Substitutions in a minibinder against a pentapeptide repeat protein

The target was a pentapeptide repeat-containing protein from Alphaproteobacteria.

Target sequence: MRQLVRERPKPRVNISGAFIRRSGLEGADLSHADLSEADAANSSFRGADFENTNLRGTKLQGADLRDARNLTEEQIRSAVIDERTRLPDHLAHLSPGNS

Starting binder: SEEERRRQVERAQRTLRSLIRQVEDFLEHDDPLPEQRRHLRKAISIARDLLREIEETGSVSASTLSRLQLVIRIHRGQRRQIRREVRERKRRQQ

In silico complex, binder last:
Amino acid sequence: MRQLVRERPKPRVNISGAFIRRSGLEGADLSHADLSEADAANSSFRGADFENTNLRGTKLQGADLRDARNLTEEQIRSAVIDERTRLPDHLAHLSPGNS
Amino acid sequence: SEEERRRQVERAQRTLRSLIRQVEDFLEHDDPLPEQRRHLRKAISIARDLLREIEETGSVSASTLSRLQLVIRIHRGQRRQIRREVRERKRRQQ
Repeated sequence: MRQLVRERPKPRVNISGAFIRRSGLEGADLSHADLSEADAANSSFRGADFENTNLRGTKLQGADLRDARNLTEEQIRSAVIDERTRLPDHLAHLSPGNS
Repeated sequence: SEEERRRQVERAQRTLRSLIRQVEDFLEHDDPLPEQRRHLRKAISIARDLLREIEETGSVSASTLSRLQLVIRIHRGQRRQIRREVRERKRRQQ
């Protein structure tokens, strides 16, 4: 099997599995980061940029995602949320407490 | 300017090296659990990758700067939470 050599696009930050409960990440540039399986419960991501961010299995219970940019329905469906998770308006229909 | 670029590179390198030392000191002196150690070491790995990128390019792009700022914020959060858990664990053992 021949491996293709490619120039990488801009570097991804790999913070998969990070332990960041109750962290302030307001306005953070998370674009193209890997947050899969991270524990970010009760953290603030208010205004953060989620362009192409991997949120698979990310614990977001109680997290504040209001005003998050480029956050998609598929990203939230792949993450773990609860009724305390604050979602941006366009994703409010995904909240367990706001259906 | 060329001088501003050099100063920015030097500041970023100093910041990243300081972050590595902070994580290493924390690992040695604050008694984190094995899983916590693994996550703390990811900050070192990220910082080393950013240092390599800066060395290879000779500059700090906006993307590089934002990732540097992110890893610092991530470590700050991890350190705070781990210190709290260590203090709680030791209190319960007394």

All structures and binding outcomes here are computed predictions, with no measurements behind them.

1. The first round combined R67H and L70G in the binder's third helix. Both original residues lay against target Val13, and Leu70 also reached Leu30. Due to the pair, the predicted interaction was severely undermined, and the starting design remained the current lead. No reliable binding mode emerged. Glycine probably removed hydrophobic contact and loosened the helix, though its effect was not isolated.

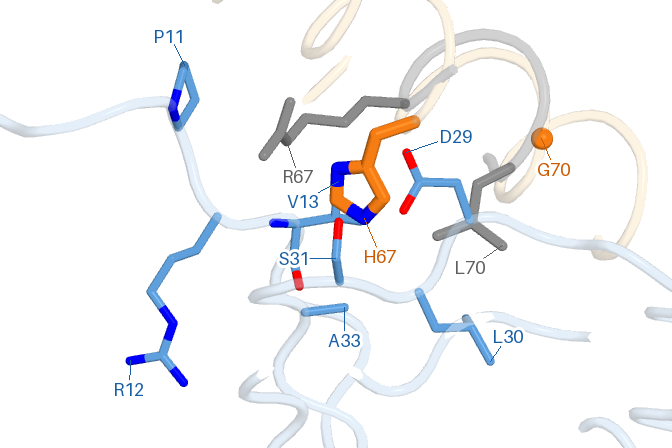
R67H and L70G overlaid on the starting pose near target Val13, Asp29 and Leu30, with old side chains gray, new ones orange and target residues blue. Each close-up shows one of several predicted models, with close polar atoms joined by dashes; the text goes by what most predictions agree on, which may be fewer bonds.

2. Here R80E and Q81L were examined. Binder Arg80 and Gln81 hydrogen-bonded to the target backbone at Arg22 and Arg21, respectively, and Gln81 rested on Phe19 and Arg21. Predicted binding was greatly diminished. Leu81 kept the packing, but both hydrogen bonds disappeared, as did one from binder Ser66 to target Asp29. These polar losses may have been responsible.

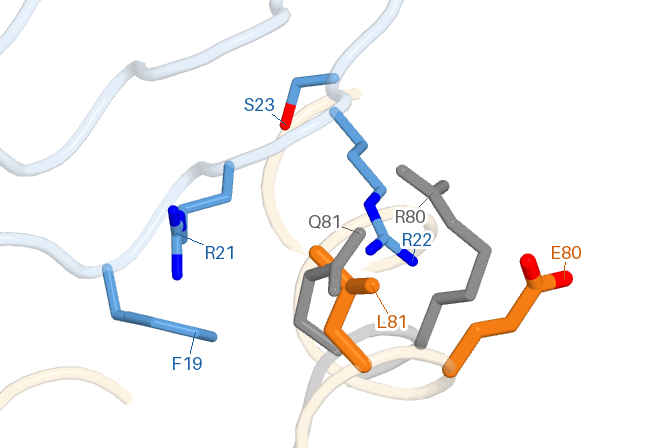
R80E and Q81L beside target Phe19, Arg21 and Arg22.

3. R37E and E53S altered second-helix residues that had no lasting contact with the target. They rendered the binder more potent in the prediction, and the variant became the current lead. Neither new residue engaged the target, so direct contacts did not explain the gain.

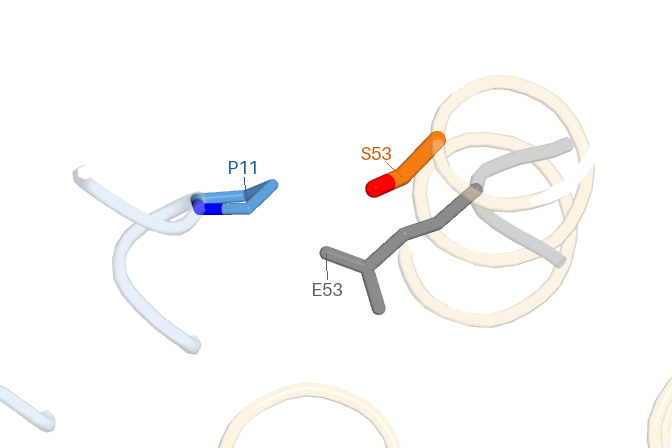
E53S near target Pro11.

4. This round joined I46L, R80K, Q81L and E85Q. In the current lead, Ile46 grazed target residues Val13 to Ile15, Arg80 had no stable partner, Gln81 lay on Phe19 and Arg21, and Glu85 brushed Arg21. Predicted affinity fell sharply, and the complex could not be modelled with confidence. Removing an acid near the target's arginines may have contributed.

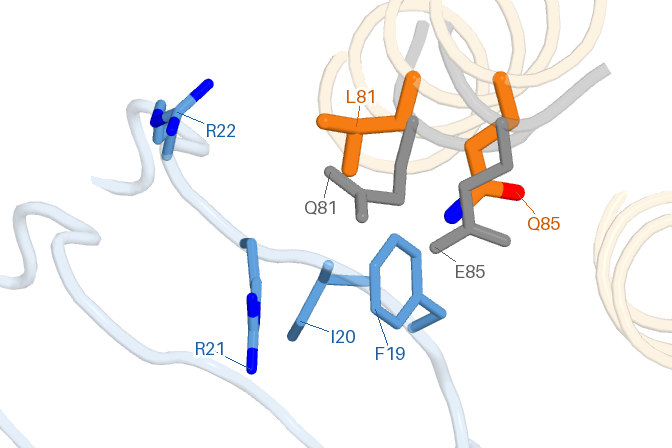
Q81L and E85Q near target Phe19, Arg21 and Arg22.

5. D31E changed a binder loop and L50Q the second helix, both at positions without persistent target contact. Due to these substitutions, the modelled interaction was badly undermined. No dependable pose was found, and the contacts offered no explanation.

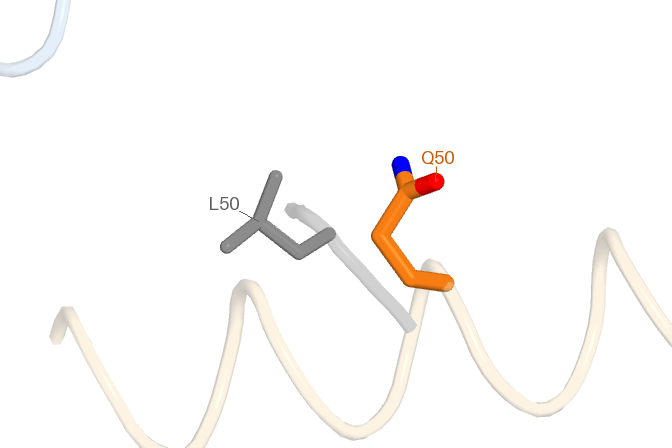
L50Q, with no target residue close enough to be shown.

6. Here L50Q, R67A and R80E were examined. Of the original residues, only Arg67 engaged the target, lying on Val13, forming a salt bridge with Asp29 and hydrogen-bonding to the Ser31 backbone. Predicted binding was strongly diminished, and the binder's placement became uncertain. Alanine could not make those polar contacts, but the loss could not be assigned to it alone.

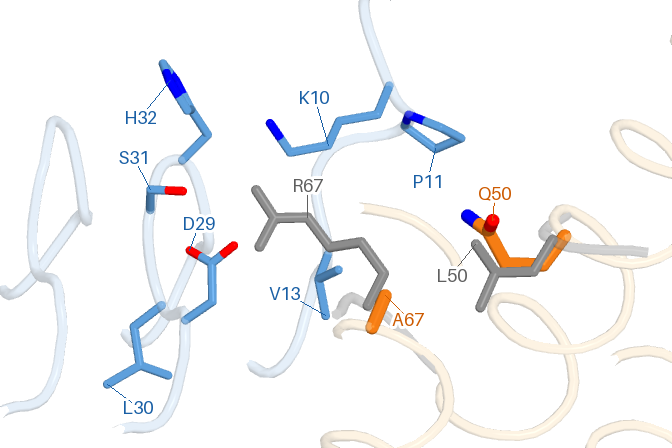
R67A and L50Q overlaid on the current lead's pose near target Val13, Asp29 and Ser31.

7. A43H, S53E and I54V replaced residues with no regular target partner, with S53E undoing an earlier substitution. They rendered the binder far less potent by prediction. The new residues made no stable target contacts either, but binder Arg67 now lay against target Arg12. Repulsion between these positive charges was a possible cause.

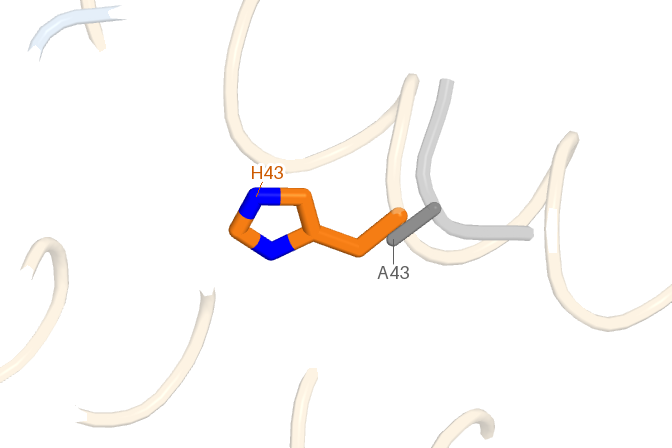
A43H, with no target residue within drawing range.

8. The round combined S45T, E56R, R67E and Q81R. Binder Ser45 and Glu56 did not engage the target, whereas Arg67 contacted Val13, Asp29 and Ser31, and Gln81 covered Phe19 and Arg21. Predicted affinity dropped steeply, with no trustworthy pose. Charge may have mattered, since the variant put an acid near target Asp29 and a base near target Arg21.

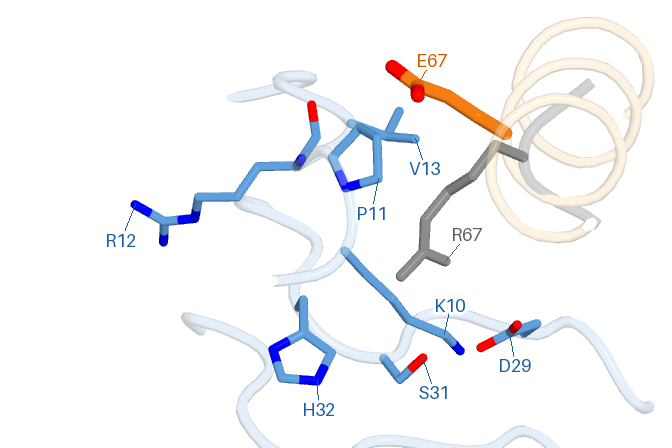
R67E near target Arg12, Val13 and Asp29.

9. I46L, T57S, R67F and L70M came together. Binder Ile46 skimmed the target around Val13, Thr57 had no partner, Arg67 bridged to Asp29, and Leu70 sat on Val13 and Leu30. Due to this set, the computed interaction was greatly undermined, and no convincing complex formed. Although methionine is hydrophobic, the target may have preferred leucine's branched shape.

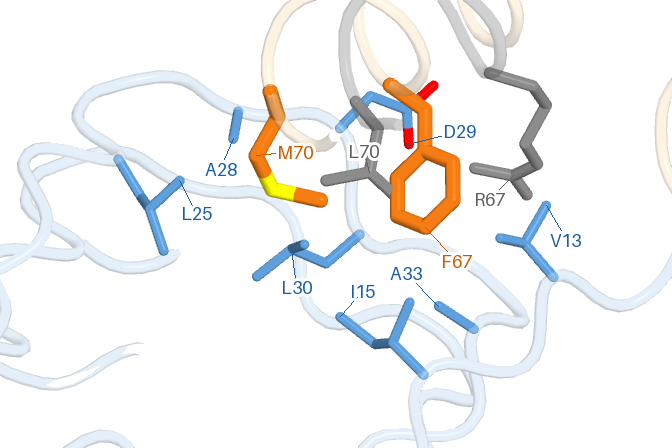
R67F and L70M near target Val13, Asp29 and Leu30.

10. Here Q36N, R73K and Q78A were examined. Binder Gln36 touched target Phe19, while Gln78 lay on Ala18 and Phe19 and hydrogen-bonded to the latter's backbone. Arg73 rested on Leu25, formed a salt bridge with Glu26 and bonded to the backbones of Gly24 and Glu26. Predicted binding was severely diminished, leaving no credible pose. Lysine keeps the charge but lacks arginine's spread of hydrogen-bond donors, and alanine's side chain has none, so this network probably suffered.

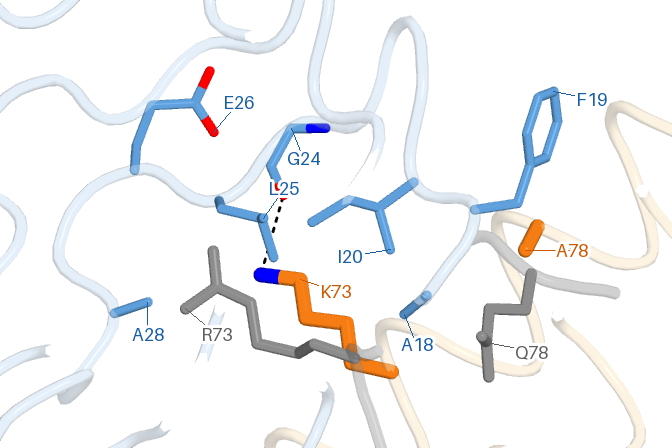
R73K and Q78A near target Phe19, Gly24, Leu25 and Glu26.

11. I46V, R73W, Q78Y and R80T replaced the binder's lightly touching Ile46, its unengaged Arg80, and the residues bonded to target Glu26 and Phe19. They rendered the binder much less potent in the model, which gave no reliable placement. Bulky rings were probably poor substitutes for flexible polar groups that reached the target backbone.

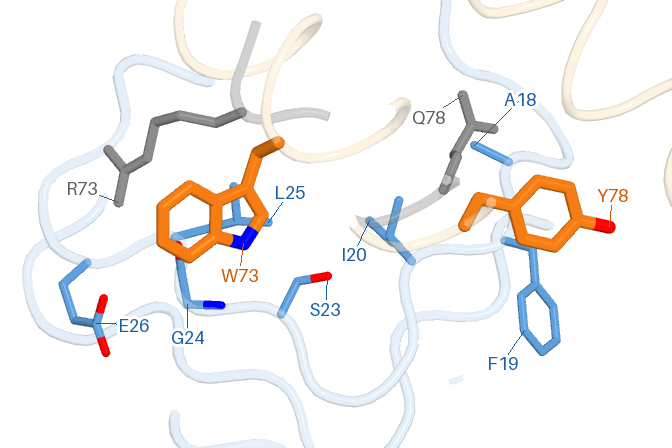
R73W and Q78Y near target Phe19, Leu25 and Glu26.

12. The substitutions were Q36F, R67H, L70R and I82F. Binder Gln36 lay on target Phe19, which Ile82 only brushed, while Arg67 contacted Val13, Asp29 and Ser31, and Leu70 covered Val13 and Leu30. Predicted affinity went far down, and the pose was unresolved. Placing a charge against that hydrophobic patch was one likely cost.

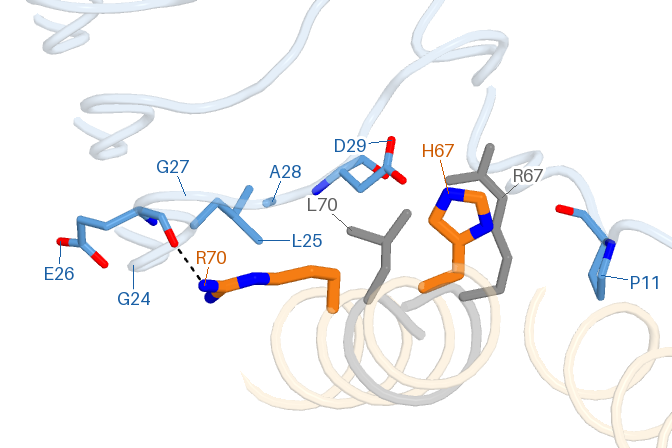
R67H and L70R near target Leu25, Glu26 and Asp29.

13. This round combined A43H, R67A and H75L. Binder Ala43 and His75 had no steady partners, while Arg67 held target Val13, Asp29 and Ser31. Due to the combination, the predicted interaction was reinforced, and the variant became the current lead. The binder shifted, and His43 hydrogen-bonded to the Phe19 backbone. Ala67 only grazed Arg12 and Val13, and Leu75 stayed unengaged. Binder Ile46 settled on target Ile15, Gln78 reached Ile20, and Ser66 bonded to Arg12, although some contacts with Ser16, Gly17 and Asp29 were lost. A43H and R67A had each appeared in poorer variants, so their value apparently depended on context, perhaps on this new pose.

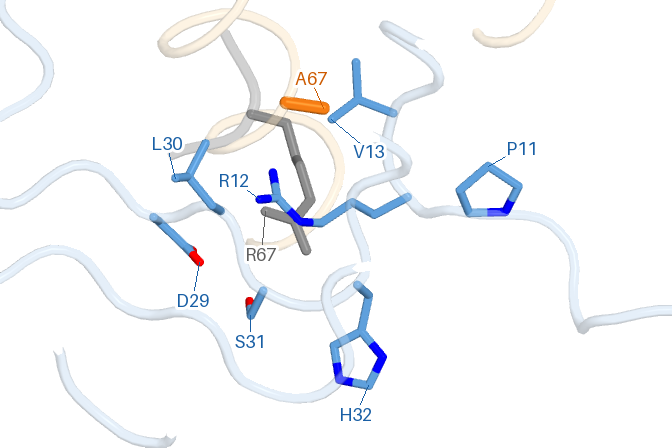
R67A near target Arg12, Val13 and Asp29.

14. Here H39V, H43L and A67E were examined. Binder His39 lay on target Phe19, His43 bonded to its backbone, and Ala67 skimmed Arg12 and Val13. Predicted binding was greatly diminished. Val39 still touched Phe19 and Glu67 met Pro11 and Val13, but Leu43 could not supply the hydrogen bond. Binder Ser66 and Gln81 also lost bonds to target Arg12 and Arg21, suggesting a broad loss of polar anchoring.

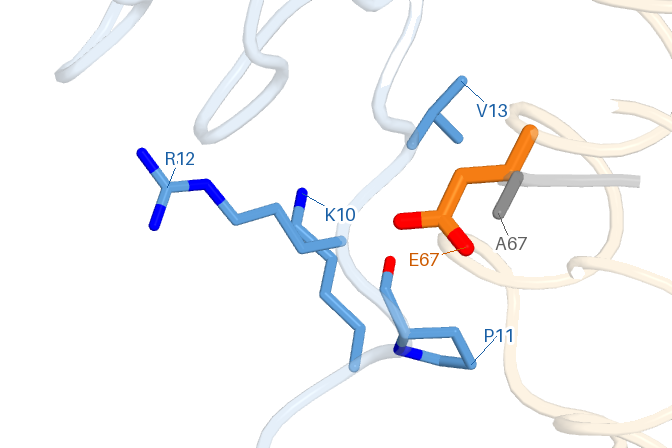
A67E near target Pro11, Arg12 and Val13.

15. K42I, A67E and Q81R followed. Binder Lys42 bonded to the target's Ser16 backbone and lay along Gly17 and Ala18, Ala67 brushed Arg12 and Val13, and Gln81 bonded to the Arg21 backbone and touched Arg22. The substitutions rendered the binder far less potent by prediction. In a shifted pose, Ile42 met Phe19, Glu67 lay on Arg12 and Val13, and Arg81 scarcely reached Arg21 and Arg22. Lost hydrogen bonds, including Ser66's to Arg12, and repulsion between arginines were plausible causes.

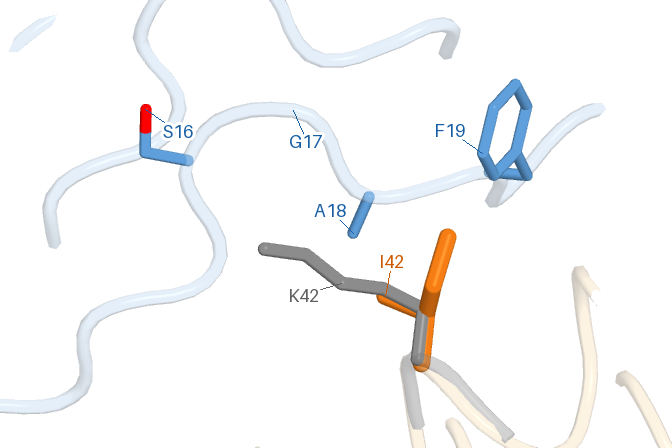
K42I near target Ser16, Gly17, Ala18 and Phe19.

16. This round joined R41E, L50Q, R79F and Q81L. Of the replaced residues, only Gln81 engaged the target, at Arg21 and Arg22. Predicted affinity went up, and the variant became the current lead. Gln50 hydrogen-bonded to the target's Arg12 backbone, and binder Leu70 gained packing on Val13. Leu81 gave up a hydrogen bond but stayed against Arg22, while Glu41 and Phe79 made no lasting contact. L50Q and Q81L had both featured in poorer variants, so the pose adopted in round 13 may have been what let them fit.

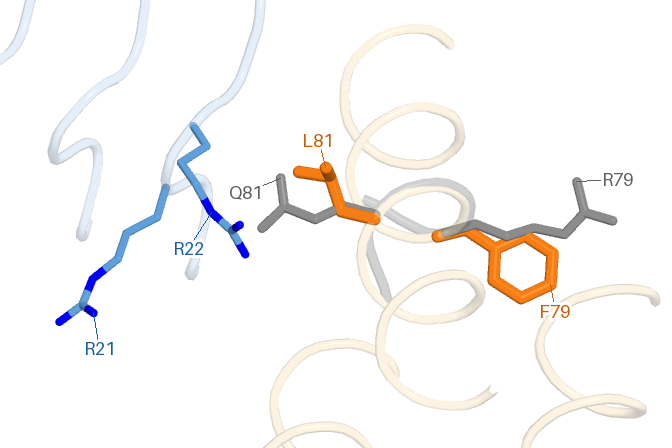
Q81L and R79F near target Arg21 and Arg22.

The round 16 design was the best overall, with a confidently modelled interface and far better predicted binding than the start. It carried R37E, R41E, A43H, L50Q, E53S, R67A, H75L, R79F and Q81L.

Final binder: SEEERRRQVERAQRTLRSLIRQVEDFLEHDDPLPEQERHLEKHISIARDQLRSIEETGSVSASTLSALQLVIRILRGQFRLIRREVRERKRRQQ

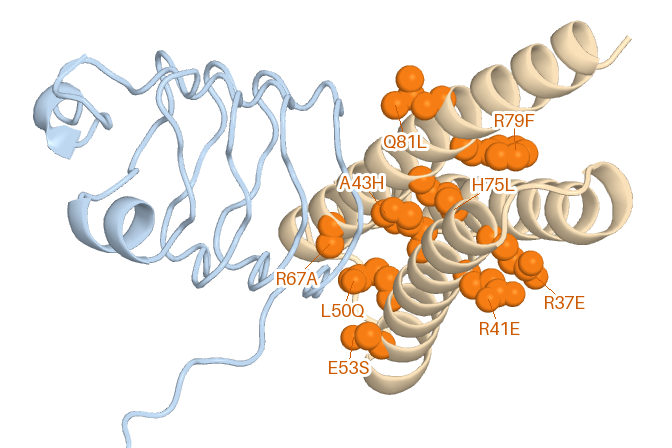
The final complex, with the target pale blue, the binder pale orange and side chains that differ from the start as orange spheres.

The predictions favored two helices laid across the target's loops from Arg12 to Leu30, with a hydrophobic center. Binder Ile46, Leu70 and Ile74 supplied branched nonpolar side chains for target Val13, Ile15, Leu25 and Leu30. At the edge, His39 covered target Phe19, while Leu81 lay against Arg22 and Glu85 paired with its charge.

They also favored polar side chains able to reach exposed target backbone: binder Lys42 to Ser16, His43 to Phe19, Gln50 to Arg12, Gln78 to Arg21, and Arg73 to Gly24 and Glu26. Arg73 added a salt bridge to Glu26, and the small hydroxyl side chain of Ser66 bonded to target Arg12 and Asp29. Alanine sufficed at position 67 in this pose.

The predictions disfavored variants that replaced binder Lys42, Ile46, Leu70, Arg73 or Gln78, or that carried glutamate at 67 or arginine at 81. Every round changed several residues, so these preferences apply to combinations, and a substitution that fared poorly in one setting could belong to a better design in another.